Designing an antibody Fv against a bacterial BolA protein

The target is a bacterial transcriptional regulator of the BolA family. The site spans its N-terminal helix, a second helical stretch and the loop that follows, a surface where hydrophobic side chains lie among polar and charged ones.

Target sequence: MITLETIQKTIESNLPGSQVQVVDLTGTGDHIEVTVVSKDFEGKSPLERHRMIYNMFGADVGGAIHALSIKARTPDAKTP

Starting Fv: VH: EVQLVQSGAEVKKPGASVKVSCKASGYTSTNNHFHWVRQAPGQGLEWIGYINTNLGTTTYRRKFQGRVTMTADTSTSTVYMELSSLRSEDTAVYYCARPRYLLSGNTMAYWGQGTLVTVSS VL: DVQVTQSPSSLSASVGDRVTITCRSSQSLLDIFGVNALSWYLHKPGKAPQLLIYEASNRASGVPDRFSGSGSGTDFTLTISSLQPEDFATYYCQQDRHLPFTFGQGTKVEIK

Computed backbone of the complex, before any changes:
């Protein structure tokens, strides 16, 4: 079973210095939303950013992580 | 630079098991899928599967399911592939490999030197 | 399983020749991100495979510009614009769009 902490640490390890929030959307542990702020997203399209995160998890997306929702931002774009 | 160094050649009898190690060193990209690929004499490359070392999860090609076990020791940056119930057709050079970049997906940019496993009676 | 079939299985060529190898997939290799999940590798006996091209057309780091890849969907081509002595090897395409990941059967490029 993949925990929220493990998901967060996976992203942090792949994107050093990132800010990561992981939310269990349904309470079932397998519908996950990640919000990631990383300098490594600079110069990347929204689609490329999603691909970077998907590639960290490979076949586990659609498996243990049944559904993965991604919000990916650069530090410069993080106003509200 | 990432380097993948594998354990040495093995000679095994049919029915035995073999465990090949692959130690990663160099660059600090830590969260990777480690692939295993083999090449039997006179044959092409054959993908066996991969392990996600961050999640501890594995994905195996069906023909190896039940005979292959991939594990990782993150403290030593080492991944292992164990193949059991060996047959003569398992004689091959076994490679570990991994991608370079997140955007490269499952493209195998770095390769170990290969480990020859010989299965003979 | 998605089959990737290379053509030709072998060829003989001289230094300086232009070499073209094709790879045809039984299913589209275009992923949900608009990327063709097709790579090309060079493999010599006694050595590990070497990545040449990834995502159909991107040259891997350190690979000479005489190597180029093209194609989309199901049909892909590796081109060596001017064959060098170190290029005599077996070349493999590989798809990573569909599990299990599969390699082509290989194309052996031999000296004429």
């Amino acid at each position: 079973m993949i925990t929220l902490e493990t998901i967060q640490k996976t992203i942090e390890s792949n994107l050093p210095g990132s800010q990561v929030q992981v939310v269990d959307l349904t309470g079932t542990g397998d519908h996950i939303e990640v919000t990631v702020v990383s300098k490594d997203f600079e110069g990347k399209s929204p689609l490329e950013r999603h691909r970077m995160i998907y590639n960290m998890f490979g076949a586990d997306v659609g498996g243990a992580i049944h559904a993965l929702s991604i919000k990916a931002r650069t530090p410069d774009a993080k106003t509200p | 630079e990432v380097q993948l160094v594998q354990s040495g050649a093995e000679v095994k009898k049919p029915g035995a098991s073999v465990k090949v190690s692959c130690k990663a060193s160099g660059y600090t990209s830590t969260n990777n899928h480690f692939h295993w690929v083999r090449q039997a004499p006179g044959q092409g490359l054959e993908w066996i599967g991969y392990i996600n070392t961050n999640l501890g999860t594995t994905t195996y090609r069906r023909k190896f399911q039940g005979r292959v076990t991939m594990t990782a020791d993150t403290s030593t940056s080492t991944v292992y592939m164990e193949l059991s119930s060996l047959r003569s057709e398992d004689t091959a050079v076994y490679y570990c490999a991994r991608p370079r970049y997140l955007l490269s997906g499952n493209t195998m940019a770095y390769w170990g030197q290969g480990t020859l496993v010989t299965v003979s009676s | 399983d998605v089959q990737v079939t290379q053509s030709p299985s072998s060829l003989s060529a001289s230094v300086g020749d232009r070499v073209t190898i094709t790879c045809r997939s039984s299913q589209s290799l275009l992923d949900i991100f608009g990327v063709n999940a097709l790579s090309w590798y060079l493999h010599k006996p006694g050595k590990a495979p070497q990545l040449l091209i990834y995502e159909a057309s991107n040259r891997a780091s350190g690979v000479p510009d005489r190597f180029s890849g093209s194609g989309s969907g199901t049909d892909f081509t590796l081109t060596i614009s001017s064959l060098q002595p170190e290029d005599f090897a077996t070349y493999y395409c590989q798809q990573d769009r569909h599990l299990p990941f599969t390699f082509g059967q290989g194309t052996k490029v031999e000296i004429k």

Binder residues carry H: or L: for the heavy or light chain, target residues have no prefix, and numbering is sequential along each chain. The structures and all effects on binding are computed from a model's assessment of the interface, and none is measured.

At the start, CDR-H2 lies between the first helix and the loop around D60, CDR-H3 reaches M52 and N55, and the light chain covers R51 and Y54. Each round alters the best design so far, the incumbent.

Round 1 combines Y to F at position H:50, V to L at position L:35 and L to Y at position L:99. H:Y50 rests on A59 and hydrogen bonds to its backbone, L:V35 lies against R51, and L:L99 grazes A59. The set is predicted to weaken binding and is dropped. The variant cannot be placed reliably on the target. Losing the tyrosine hydroxyl is a plausible cost, but either larger light-chain residue could also be responsible.

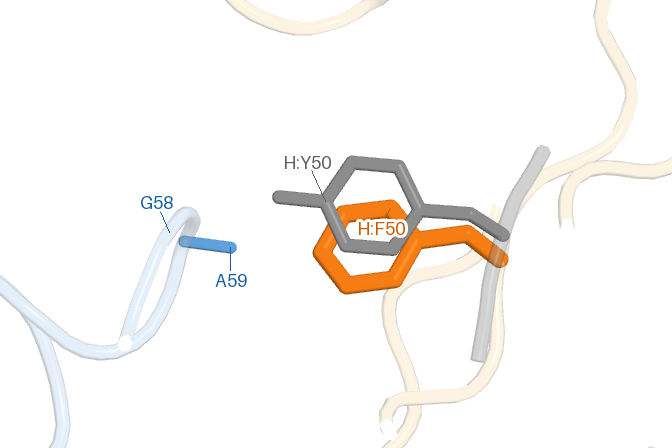
Y to F at position H:50, with the old side chain in gray, the new one in orange and target residues G58 and A59 in blue. Only one of the repeated predictions is pictured each time, with dashes for its possible hydrogen bonds; the description keeps to bonds found in a majority of the models.

Round 2 tries L to K at position H:55, where the CDR-H2 leucine nestles against I2, F57 and D60. This variant is expected to be a much weaker binder, so the starting design stays. No dependable pose emerges. Although lysine might seem a partner for D60, the likelier effect is to push a charge into the greasy patch formed by I2 and F57.

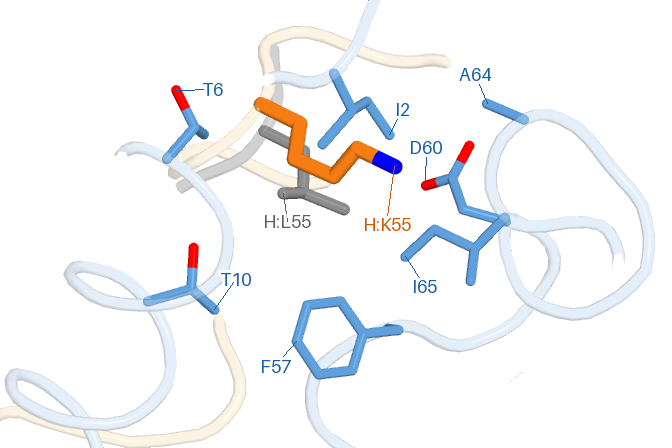
L to K at position H:55, overlaid on the earlier pose, with target residues including I2, F57 and D60.

Round 3 pairs T to W at position H:57 with E to Q at position L:55. The threonine touches and hydrogen bonds to D60, while the glutamate forms a salt bridge with R51. The pair is predicted to be deleterious and is not kept. Tryptophan lies on I2 instead, glutamine only brushes R51, and H:L55 loses touch with I2 and D60. Polar anchors disappear on both sides of the site, and either loss could matter.

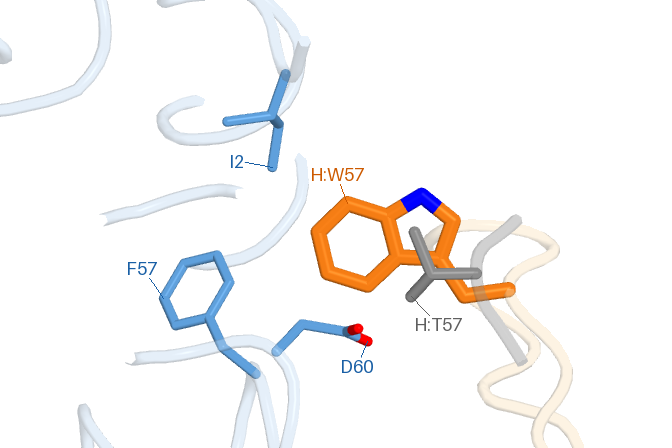
T to W at position H:57, beside target residues I2, F57 and D60.

Round 4 makes N to L at position H:54, whose asparagine sits on T10 and hydrogen bonds to N14. The change is predicted to strengthen binding, and the variant becomes the incumbent. Leucine lies across T10 and S13 on the first helix. Its nonpolar contact may repay the lost hydrogen bond in this setting, since leucine sheds water more cheaply than an amide does.

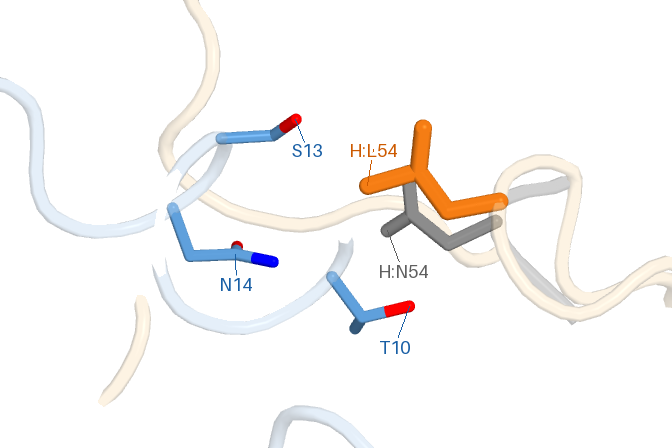
N to L at position H:54, with target residues T10, S13 and N14.

Round 5 alters CDR-H3 with S to N at position H:104 and T to L at position H:107. The serine just reaches R51, and the threonine has no lasting target contact. Together they are predicted to be beneficial, and both are carried forward. H:N104 meets N55 and hydrogen bonds to it, while H:L107 stays off the target. Elsewhere H:H33 gains hydrogen bonds to D60 and the F57 backbone, as H:Y50 and H:N52 give up theirs to the backbones of A59 and M56. Pairing of amides at N55 is an attractive explanation, though the changes are not tested separately.

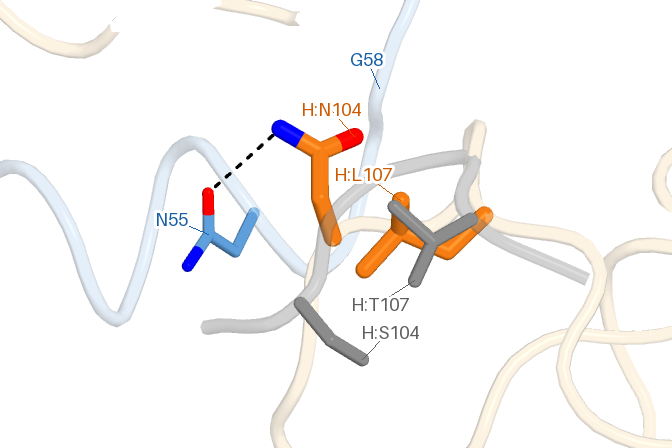
S to N at position H:104 and T to L at position H:107, with the old binder overlaid on the new pose near target residues N55 and G58.

Round 6 tests Y to S at position H:101, where the CDR-H3 tyrosine leans on N14 and hydrogen bonds to its backbone. Binding is predicted to weaken, and the tyrosine stays. Serine makes no persistent contact, and the hydrogen bonds around D60 rearrange, with H:H33 losing those it had gained. A small residue probably cannot span the gap to the target.

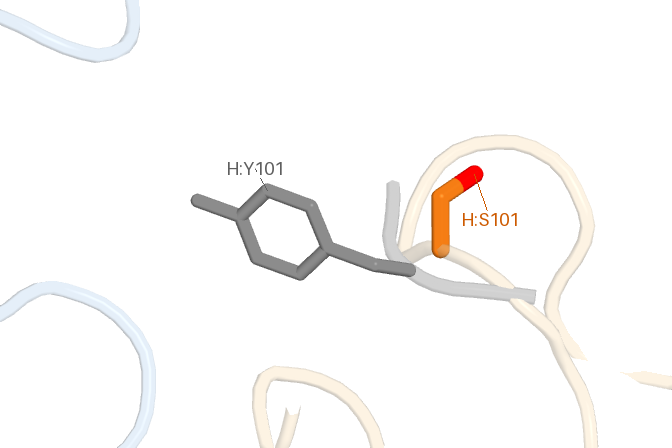
Y to S at position H:101, with the old binder overlaid on the new pose.

Round 7 brings L to N at position H:54 and V to I at position L:35, residues that touch T10 and R51 respectively. The result is predicted to be neutral, leaving the incumbent in place. Asparagine now hydrogen bonds to T10, and isoleucine covers R51 as valine did. Leucine's earlier advantage may depend on its surroundings, or the isoleucine may offset its loss.

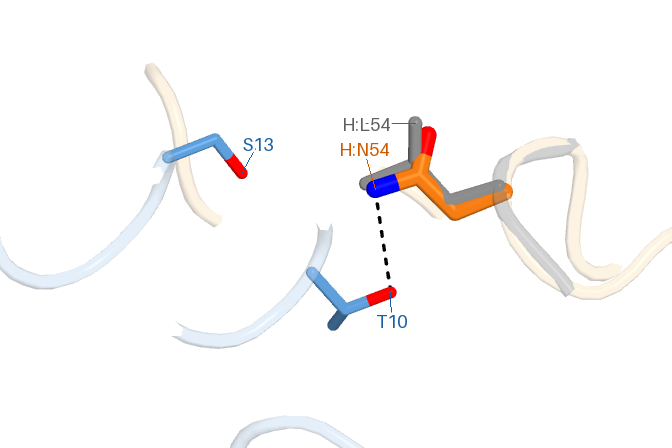
L to N at position H:54, next to target residues T10 and S13.

Round 8 introduces A to R at position L:37, a CDR-L1 residue with no regular target contact. The variant is expected to be a weaker binder and is set aside. Arginine finds no target partner either, but the hydrogen bond from H:N104 to N55 disappears. The bulky, charged side chain may disturb CDR-H3 indirectly.

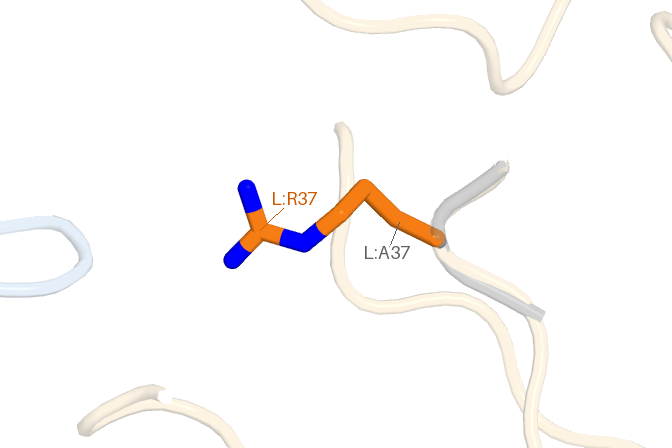
A to R at position L:37, seen close up.

Round 9 makes N to T at position L:58 in CDR-L2, where the asparagine does not engage the target. Predicted binding is essentially unchanged, and the incumbent stands. Threonine is equally uninvolved, which probably explains the tolerance.

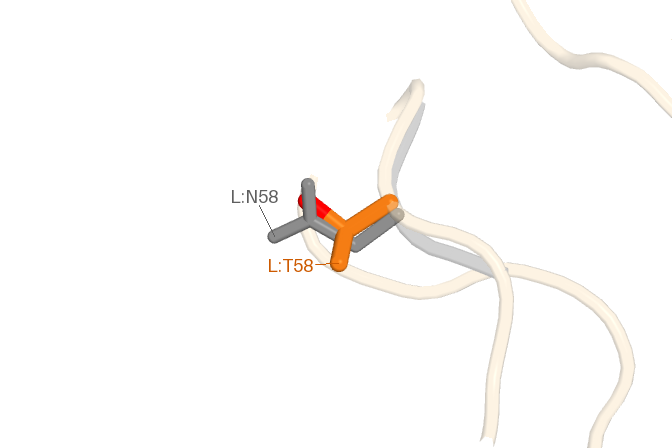
A close view of N to T at position L:58.

Round 10 combines L to P at position H:102, I to M at position L:32 and D to N at position L:96. H:L102 by now only skims N14, L15 and N55, L:I32 rests on Y54, and L:D96 has no stable contact. The combination is predicted to be neutral and is not adopted. Proline grazes N55, methionine keeps the Y54 contact, and asparagine remains uninvolved. The interface seems to gain and lose little.

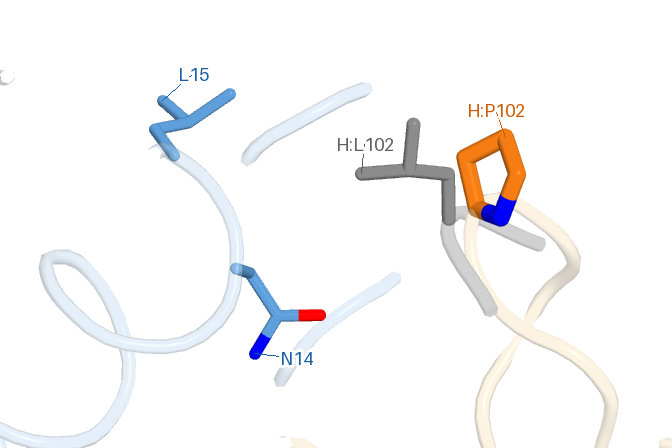
L to P at position H:102, with target residues N14 and L15.

Round 11 joins L to N at position H:54 with N to G at position H:104. The leucine lies on T10, and H:N104 touches and hydrogen bonds to N55. These changes are predicted to weaken binding sharply and are discarded. H:N54 makes only glancing contact along the first helix, and glycine scarcely reaches N55. Because asparagine at H:54 is tolerated in round 7, suspicion falls on the lost amide and added flexibility at H:104, although neither round isolates a change.

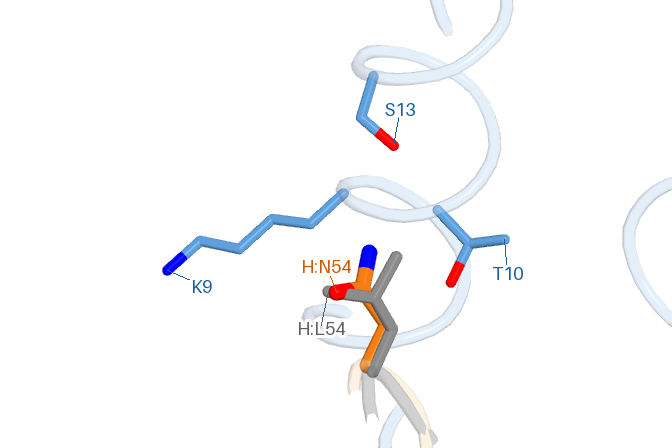
L to N at position H:54, alongside target residues K9, T10 and S13.

Round 12 makes T to I at position H:58, P to A at position H:99 and L to P at position H:102. The first two residues have no steady hold on the target, and the leucine lightly brushes N14, L15 and N55. This design is expected to be a stronger binder and takes over as incumbent. H:I58 and H:A99 remain out of contact, but the H:P102 backbone hydrogen bonds to N55, and H:Y101 gains contact with M56 and a hydrogen bond to the M52 backbone. Moving the proline may reshape CDR-H3 favorably. The same proline appears in the neutral round 10, so it cannot take the credit alone.

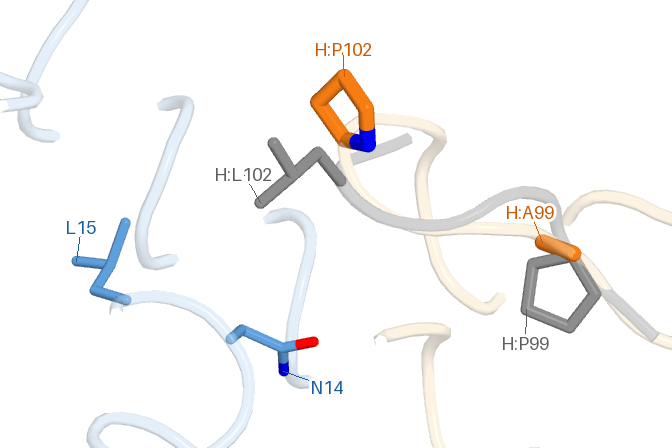
L to P at position H:102 and P to A at position H:99, with target residues N14 and L15.

Round 13 tries N to R at position H:52, whose amide hydrogen bonds to D60 from CDR-H2. The change is predicted to be strongly deleterious and is rejected. The pose is too uncertain to read contacts from. Arginine complements aspartate in charge, but is probably too long for a spot already surrounded by binder side chains.

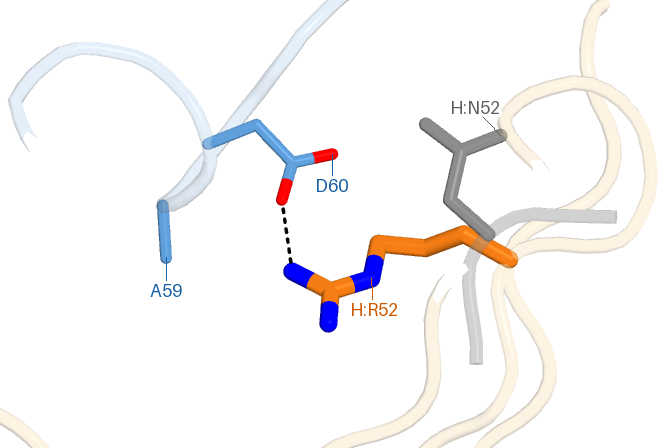
N to R at position H:52, near target residues A59 and D60.

Round 14 takes N to R at position H:52 together with L to H at position H:103. The asparagine bonds to D60, and the leucine makes only faint contact with N55. A far weaker binder is expected, so the incumbent holds. Again there is no trustworthy pose. The arginine suffices for a large loss in round 13, leaving the histidine's effect unknown.

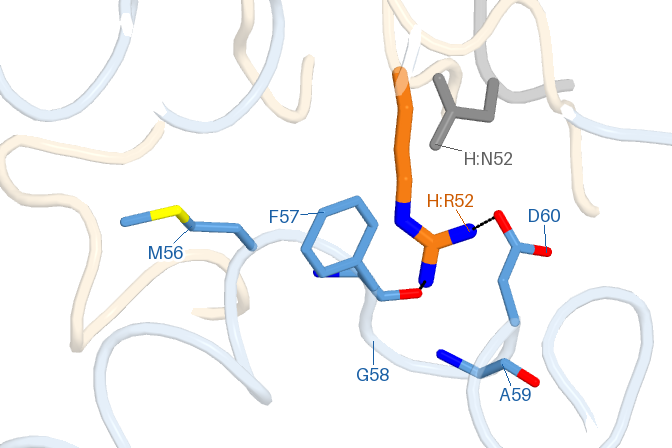
N to R at position H:52, with the target stretch from M56 to D60.

Round 15 makes Y to T at position H:50 and Y to G at position H:101. H:Y50 covers A59 and D60 and hydrogen bonds to the latter, while H:Y101 touches N14 and M56 and bonds to the M52 backbone. The pair is predicted to weaken binding greatly and is not retained. Neither replacement keeps a target contact, and the bond from H:P102 to N55 goes too. Removing the rings probably leaves gaps, though their shares of the loss cannot be separated.

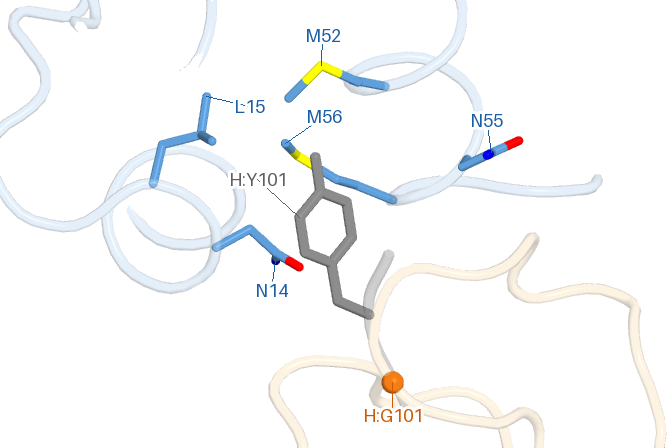
Y to G at position H:101, with target residues N14, L15, M52, N55 and M56.

The best design overall is that of round 12, which is expected to be a much stronger binder than the start. It carries H:L54, H:I58, H:A99, H:P102, H:N104 and H:L107, with the light chain unchanged.

Final Fv: VH: EVQLVQSGAEVKKPGASVKVSCKASGYTSTNNHFHWVRQAPGQGLEWIGYINTLLGTITYRRKFQGRVTMTADTSTSTVYMELSSLRSEDTAVYYCARARYPLNGNLMAYWGQGTLVTVSS VL: DVQVTQSPSSLSASVGDRVTITCRSSQSLLDIFGVNALSWYLHKPGKAPQLLIYEASNRASGVPDRFSGSGSGTDFTLTISSLQPEDFATYYCQQDRHLPFTFGQGTKVEIK

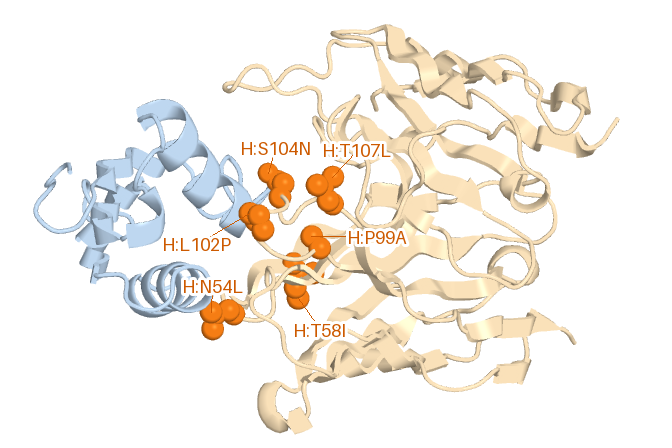
The final complex, with the target in pale blue, the binder in pale orange and side chains that differ from the start as orange spheres.

Against this target, the predictions favor surrounding D60 with neutral hydrogen-bonding side chains, here H:H33, H:Y50, H:N52 and H:T57. Beside them they favor a hydrophobic H:L55 against I2, I7 and F57, and less firmly a leucine at H:54 on the first helix. In CDR-H3 they favor a large aromatic residue at H:101 reaching N14 and M56, with N55 held by the amide of H:N104 and the backbone of H:P102 and H:G105. In the modelled light chain, L:I32 and L:F33 supply nonpolar cover for Y54, while L:V35 and the acidic L:E55 meet R51, though no change tests these individually. The predictions argue against lysine at H:55, arginine at H:52 or L:37, and shrinking H:Y101, and against combinations that strip away the polar partners of D60, N55 or R51.